Q: How does a binder grip a surface made largely of alanine-rich helices, with few large side chains to hold and little charge to pair with? That is the problem at this site on a heme-binding protein from Pseudomonadota, and the binder is a nanobody.

Target sequence: MEKKPESTSAVLAQTYHSISLAAARTVISAALATAAQHGWHISVAVVDRAGELVSLDRSDAAIGISPSVAQGKARTAALLRAPSKEFESFINSGSPSFLATPGVTPLEGGIPLWLHGEVIGAVGVSGAHGANDSLVAELAAEALAAF

Starting nanobody: QVQLQESGGGLVQAGGSLRLSCAASGNTFNIYIMGWYRQAPGKERELVASILSVGVPVYADSVKGRFTISRDNAKNTVYLQMNSLKPEDTAVYYCAAVERGRVTDVGDVAERYDYWGQGTQVTVSS

A model of the two together, with the target as the first chain:
Amino acid sequence: MEKKPESTSAVLAQTYHSISLAAARTVISAALATAAQHGWHISVAVVDRAGELVSLDRSDAAIGISPSVAQGKARTAALLRAPSKEFESFINSGSPSFLATPGVTPLEGGIPLWLHGEVIGAVGVSGAHGANDSLVAELAAEALAAF
Amino acid sequence: QVQLQESGGGLVQAGGSLRLSCAASGNTFNIYIMGWYRQAPGKERELVASILSVGVPVYADSVKGRFTISRDNAKNTVYLQMNSLKPEDTAVYYCAAVERGRVTDVGDVAERYDYWGQGTQVTVSS
């Protein structure tokens, strides 16, 4: 006996999820706690699915460029759906024309935040230098497992 | 590999207090995210409180200000101090654990936590 065929209707709009402020603040708290354990002074930003800022904290001793850099790293990870270090590595390994990509910060320290296979936002960290920024961001992202 | 054992459940009058403990066996407790979940009859299992490897706690709105989660890495134990208990808090309480960095996509609760305890009953009488 044949079941009814699958629908082939066109979909006018898509639904998706974006990170809540409460979750963003928990991610930020985790980043600040991680950085404090290492004596690092950071800015940490969380952006939504569209790369728009939800929340940002700057520790008192973080250098003045770090807030805007953290936000840029977060935006890059959200919009590329990948850690910002992957774009940095792609450029550094022989693709420098991609520096022209508008609206991105190709510096490691941005990590996308995932729910059910979809990006709901991203976290970006600046001020711990290089790979330490990515480490802090990765550990901060684990805060989502706590919800 | 981790095994989890809850204790401290029981019967308590409304307004009372209980302290739940979850002892973890295995190595490297300090890298685990630990959580307390509860399930009342006929309801979905829900978050009560969790605590990150770096000690940052997360609470459900229904328990904020009444419950406190803490961890003692030297004893491989996580605690849930439950104050001002209400009949609505009646449930089986489960301890859960997942290694930090293991969860990169936050799916359903079963996908988030790799290890679960057997549960301890908390009953709050009016």

A: In general, such a surface offers close nonpolar contact and hydrogen bonds to exposed backbone. The structures and binding effects discussed here come from a prediction model, so they are presumably sensible estimates, but none is a measurement. Numbering runs sequentially along each chain, without an antibody scheme, and every change is in the binder.

Q: What does V103I in CDR3 do?

A: The calculation sees little difference, so the starting design remains the incumbent, the best so far. Valine and isoleucine both rest against target A145, and the extra carbon finds no new partner.

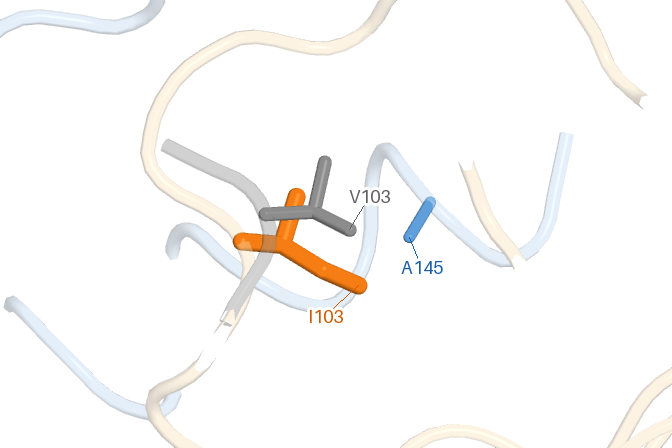
V103I beside target A145, with the old side chain in gray, the new one in orange and the target in blue. Throughout, dashed lines are the polar contacts of just the one model drawn; only those that persist from model to model count as bonds in the text.

Q: And E111D, also in CDR3?

A: The predicted effect is neutral, and the change is dropped. Neither the longer nor the shorter acid makes lasting contact with the target.

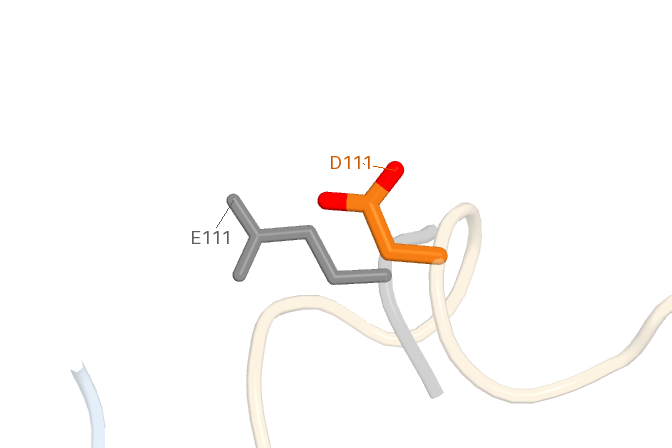
E111D, with no target residue near enough to be drawn.

Q: What about S50P with V54I, both in CDR2?

A: This variant is strongly disfavored by the calculation. In the incumbent, binder S50 sits against target A146 and hydrogen-bonds to its backbone, while binder V54 touches target A33. The variant cannot be placed reliably. Proline lacks the hydroxyl and constrains the backbone, which makes it a plausible cause, but the two changes are not separated.

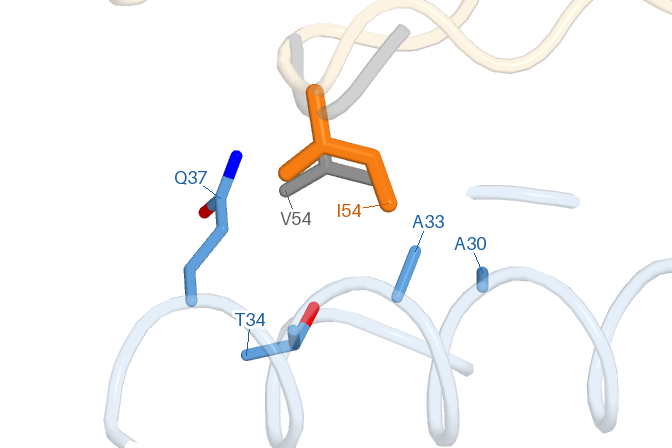
V54I near target A30, A33, T34 and Q37, with the variant laid onto the earlier design's pose.

Q: How does D105L in CDR3 fare?

A: It is predicted to impair binding. The aspartate lies against target W114 and H116 and hydrogen-bonds to the backbone of H116 and G117. With leucine, no dependable binding arrangement emerges, probably because a hydrocarbon side chain cannot accept those bonds.

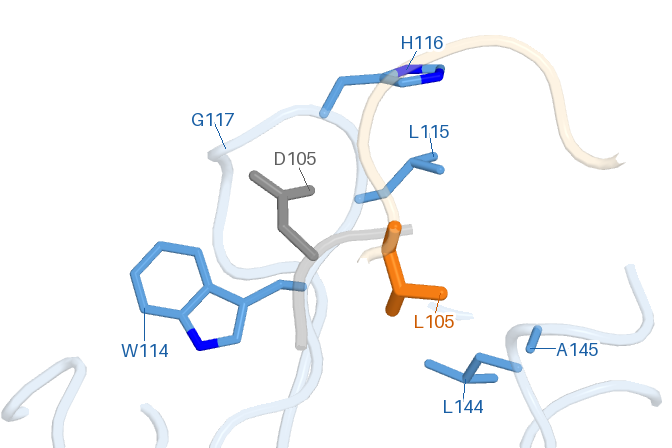
D105L with target W114, L115, H116, G117, L144 and A145.

Q: And D105I together with R112M, in the same loop?

A: That pair is far inferior by the score. It removes both the aspartate and the arginine that hydrogen-bonds to the backbone of target F147, the chain's terminal residue. The variant's placement is uncertain, but losing polar anchors in separate parts of the site is a reasonable explanation.

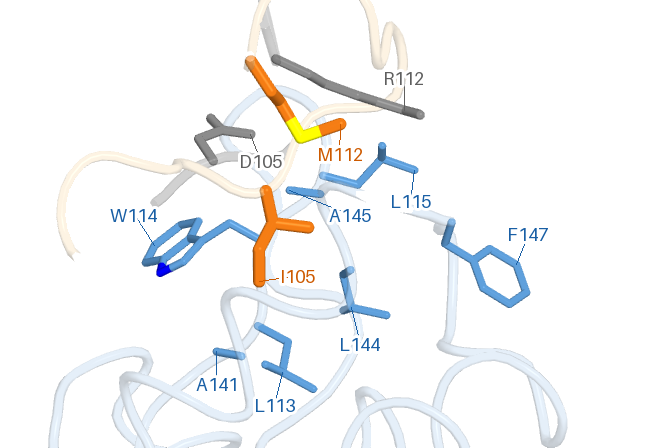
D105I and R112M with target L113, W114, L115, A141, L144, A145 and F147.

Q: What happens with S53A in CDR2?

A: It is predicted to improve binding greatly, and this variant becomes the incumbent. Neither serine nor alanine holds a steady contact with the target. The gain appears in CDR1, where binder Y32 now meets target L139 and E142 and hydrogen-bonds to the L139 backbone. Removing the hydroxyl may let the neighboring loops settle differently, though the contacts do not show how.

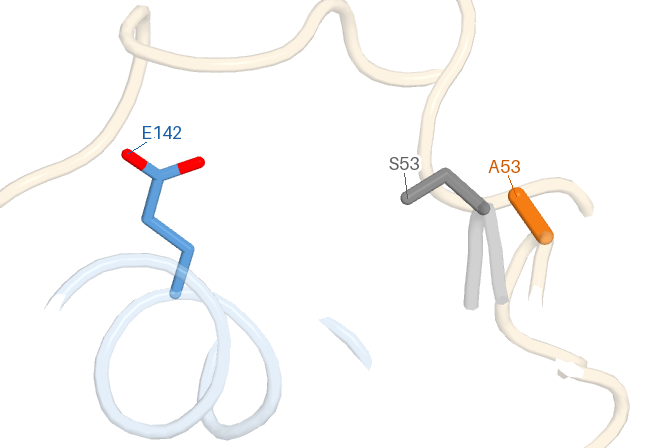
S53A with target E142.

Q: What does V103I do on this background?

A: The score is essentially level, so valine stays. Either residue touches target A145. Elsewhere, binder V58 loses its contact with target A146, at no evident cost.

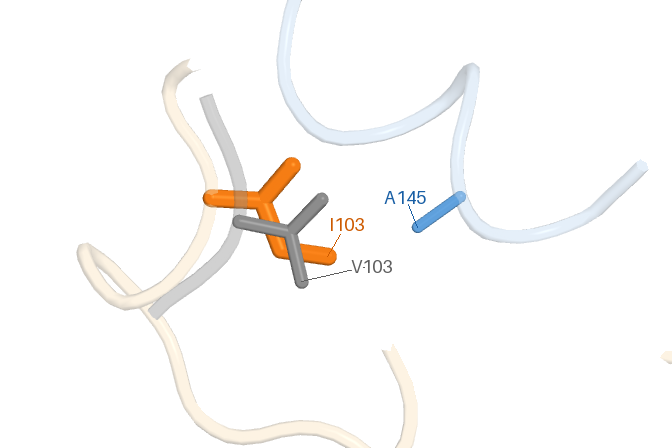
V103I next to target A145.

Q: What about F29S in CDR1 with L52V in CDR2?

A: The pair is favored by the calculation, and both changes join S53A in the incumbent. Binder position 29 has no stable target contact before or after. Leucine at 52 reaches target A30 and A143, whereas valine keeps only A143, and binder framework residue L47 loses touch with target F147. These lost contacts do not explain the gain, and neither change can be credited alone.

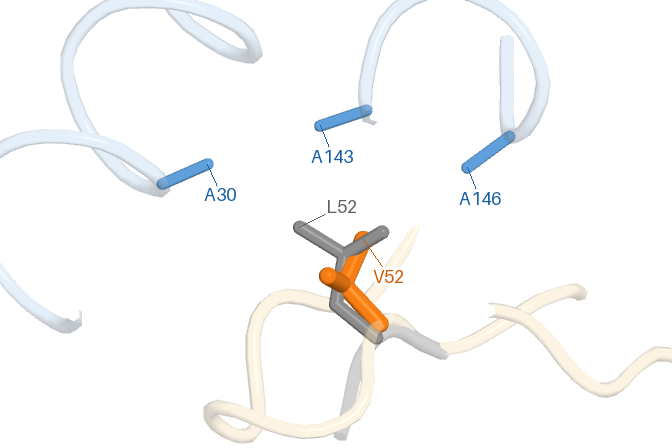
L52V among target A30, A143 and A146.

Q: How about V52I with V106F in CDR3?

A: The predicted effect is negative. Isoleucine adds target A146 to its A143 contact, and binder L47 regains target F147. Binder V106 nestles against target L115 and L144 and shares a backbone-to-backbone hydrogen bond with W114. Phenylalanine keeps that bond but leaves L115, lying along target A141, E142, L144 and A145. The ring may fit less well despite touching more, although either change could be responsible.

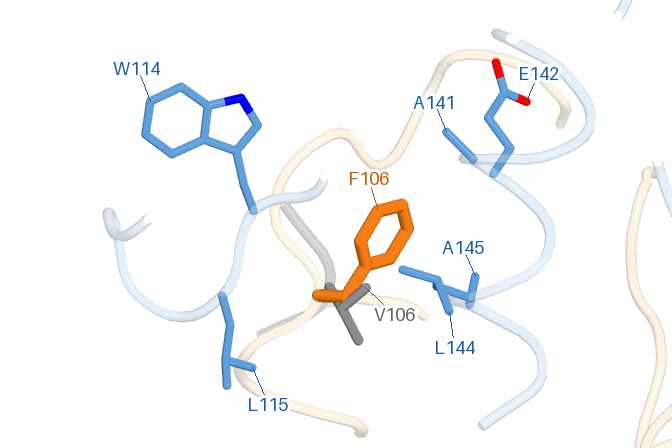
V106F with target W114, L115, A141, E142, L144 and A145.

Q: And V58A in CDR2 with T104R in CDR3?

A: This variant is inferior by the score. Binder V58 covers target A146 and F147, which alanine hardly reaches. Arginine at 104 leans on target W114, which threonine only grazes, and binder V106 picks up target A145. Those additions may fail to repay the nonpolar contact lost at 58.

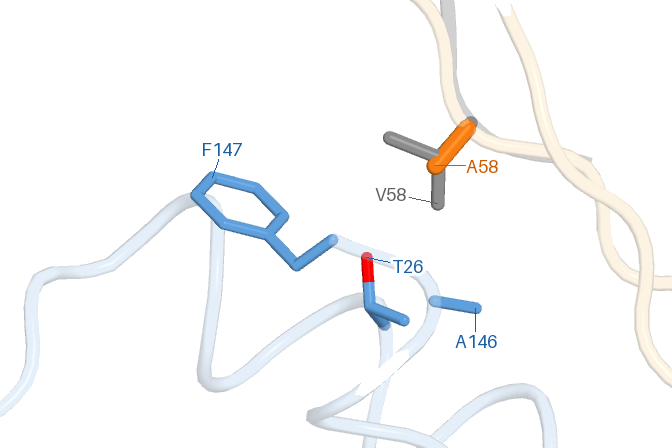
V58A facing target T26, A146 and F147.

Q: What comes of S50V with D108S in CDR3?

A: Together they are predicted to impair binding severely. Valine at 50 still touches target A146 but loses serine's hydrogen bond to its backbone. Binder position 108 only brushes target H116 with either side chain, so the missing bond is the likelier cause.

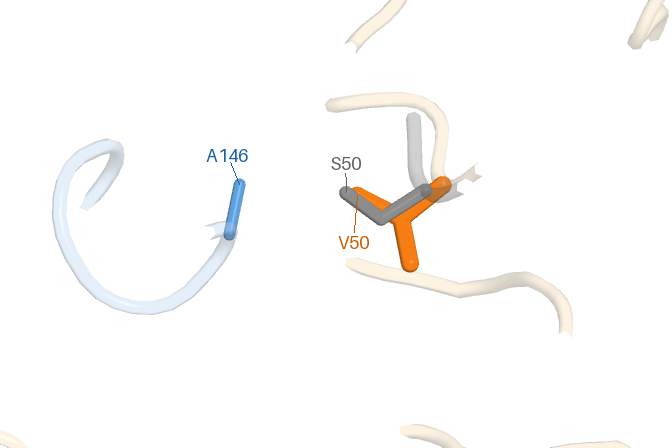
S50V beside target A146.

Q: What about V56Y in CDR2 with V106W?

A: The calculation disfavors this heavily. In the incumbent, binder V56 rests on target S29, and binder V106 on target L115 and L144. With both replaced by large aromatics, the model finds no convincing placement. Crowding is plausible at either position.

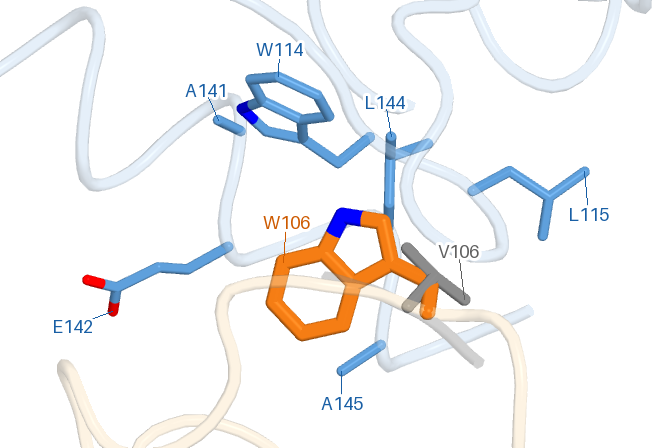
V106W with target W114, L115, A141, E142, L144 and A145.

Q: And V52S by itself?

A: Its predicted effect is strongly negative. Valine's contact with target A143 disappears, serine finds no steady replacement, and binder V106 also loses target L115. This suggests that a nonpolar side chain at 52 helps seat the binder beyond its own patch.

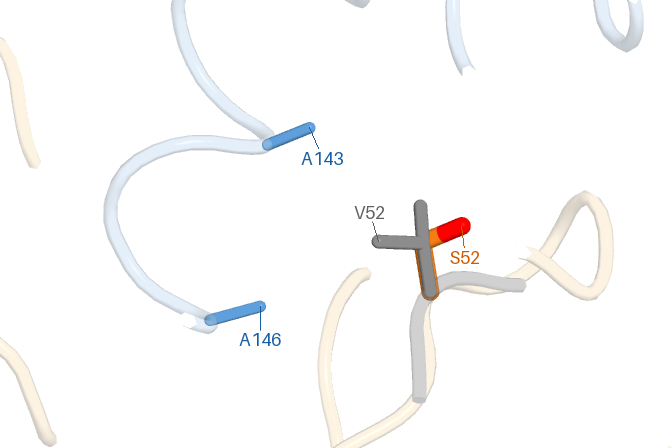
V52S near target A143 and A146.

Q: How does V58I compare?

A: It is disfavored by the calculation. Isoleucine keeps target A146 and F147 and additionally reaches T26, so the contacts offer no clear reason. Since the variant carrying alanine here also falls behind, valine may be about the size that fits.

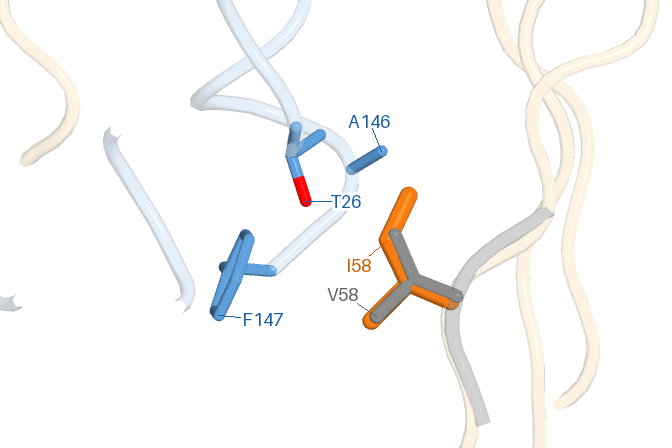
V58I with target T26, A146 and F147.

Q: What about G101L with D105N, both in CDR3?

A: They are predicted to impair binding. Leucine keeps glycine's backbone hydrogen bond to target E142 and adds packing against it. Asparagine preserves the bonds to the backbone of target H116 and G117 and still touches H116, but loses aspartate's contacts with W114 and L115. The cost could lie in those contacts, the lost charge or the loss of glycine's flexibility.

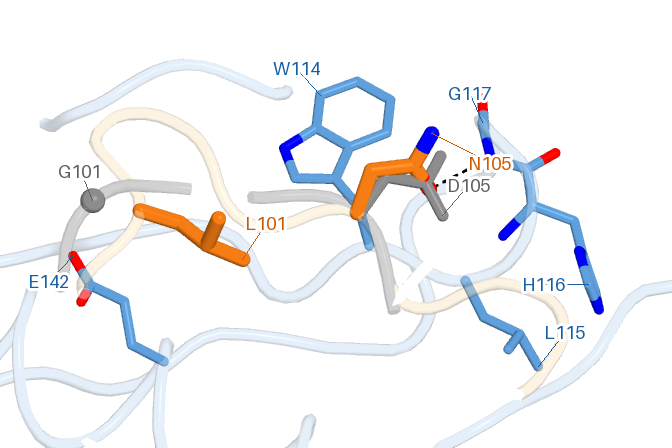
D105N and G101L with target W114, L115, H116, G117 and E142.

Q: And G107N with D108T, further along that loop?

A: By the score, the variant is inferior. Glycine skims target L115 and H116, while asparagine skims only H116. Threonine loses aspartate's faint contact with that histidine, and binder L47 regains target F147. Such small differences explain little, though the loop may need a backbone shape that glycine adopts more easily.

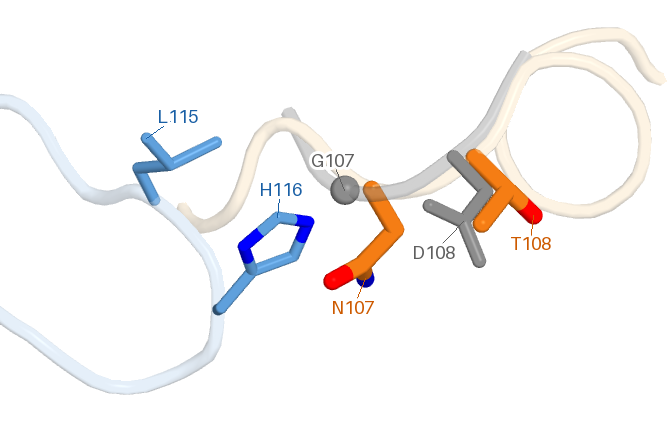
G107N and D108T near target L115 and H116.

Q: What does V103I do in the present incumbent?

A: The prediction is again about even, and the change is not kept. Both side chains touch target A145, so the position appears to tolerate either.

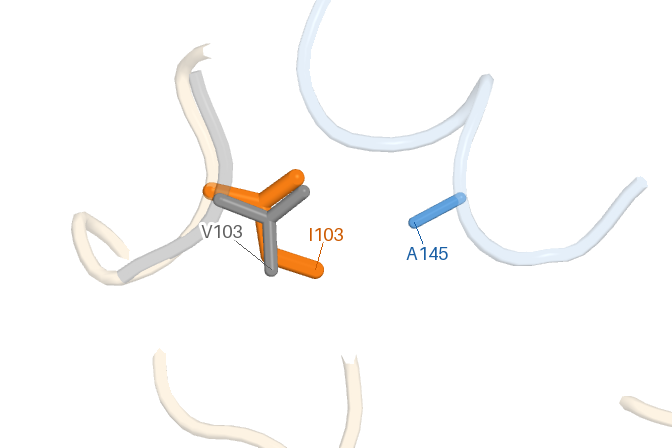
V103I alongside target A145.

Q: What about Y32I in CDR1 with V106S?

A: The predicted effect is large and negative. Isoleucine keeps target E142 but loses tyrosine's packing and hydrogen bond with L139. Serine retains the backbone bond to target W114 but gives up L115 and L144. Binder R100 shifts from target L139 to a salt bridge with E142, and binder V54 gains target A30. Meanwhile, binder G101 loses its bond to target E142, and binder V103 leaves target A145. The new charge pair apparently cannot offset the losses, whose cost cannot be divided between the two changes.

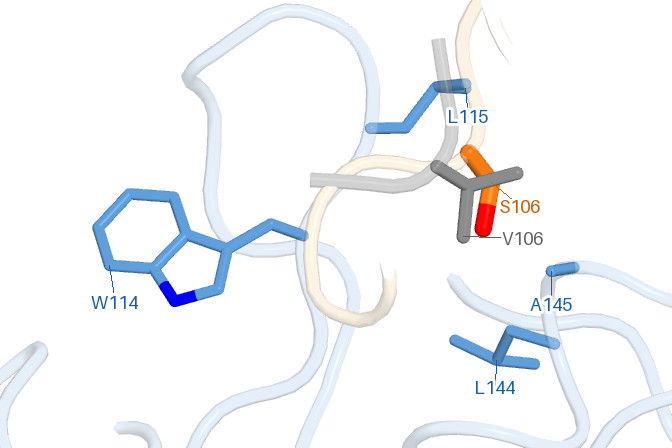
V106S with target W114, L115, L144 and A145.

Q: Which design comes out best overall?

A: The one carrying F29S, L52V and S53A. It is far superior to the start by the score, and its interface is predicted with confidence.

Final nanobody: QVQLQESGGGLVQAGGSLRLSCAASGNTSNIYIMGWYRQAPGKERELVASIVAVGVPVYADSVKGRFTISRDNAKNTVYLQMNSLKPEDTAVYYCAAVERGRVTDVGDVAERYDYWGQGTQVTVSS

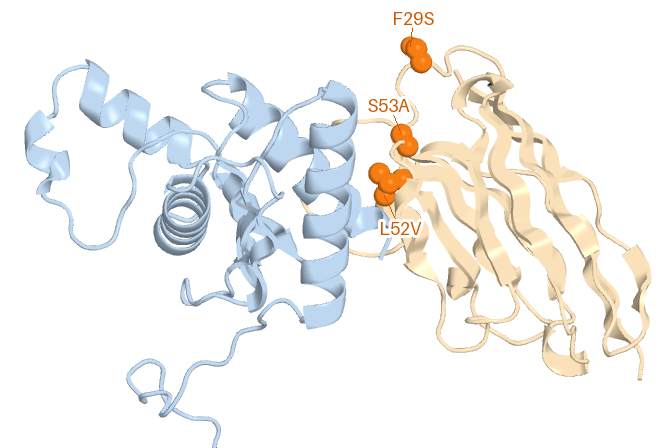
The whole final complex, with the target in pale blue, the binder in pale orange and the side chains that differ from the start as orange spheres.

Q: So what does this target want from a binder?

A: The predictions favor hydrogen bonds to the target's backbone, surrounded by compact nonpolar side chains. Binder Y32 bonds to target L139, binder S50 to target A146, binder D105 to target H116 and G117, and binder R112 to target A145 and F147. Of these, only D105 is replaced on its own, so the case for the others is less direct.

For packing, binder valines 52, 54, 56 and 58 cover target A143, A33, S29 and the A146–F147 end, respectively. Binder I33 lies on target A143, A145 and A146, and binder V106 fits against target L115 and L144 while pairing with the W114 backbone. In the binder, alanine is favored over serine at 53, apparently indirectly, and 103 accepts valine or isoleucine.

The predictions argue against a hydrocarbon side chain at binder position 105, serine at 52 and isoleucine at 58. With less certainty, because the changes come in pairs, they also discourage removing the hydroxyl at 50, replacing the glycines at 101 and 107, and putting an aromatic ring or a serine at 106.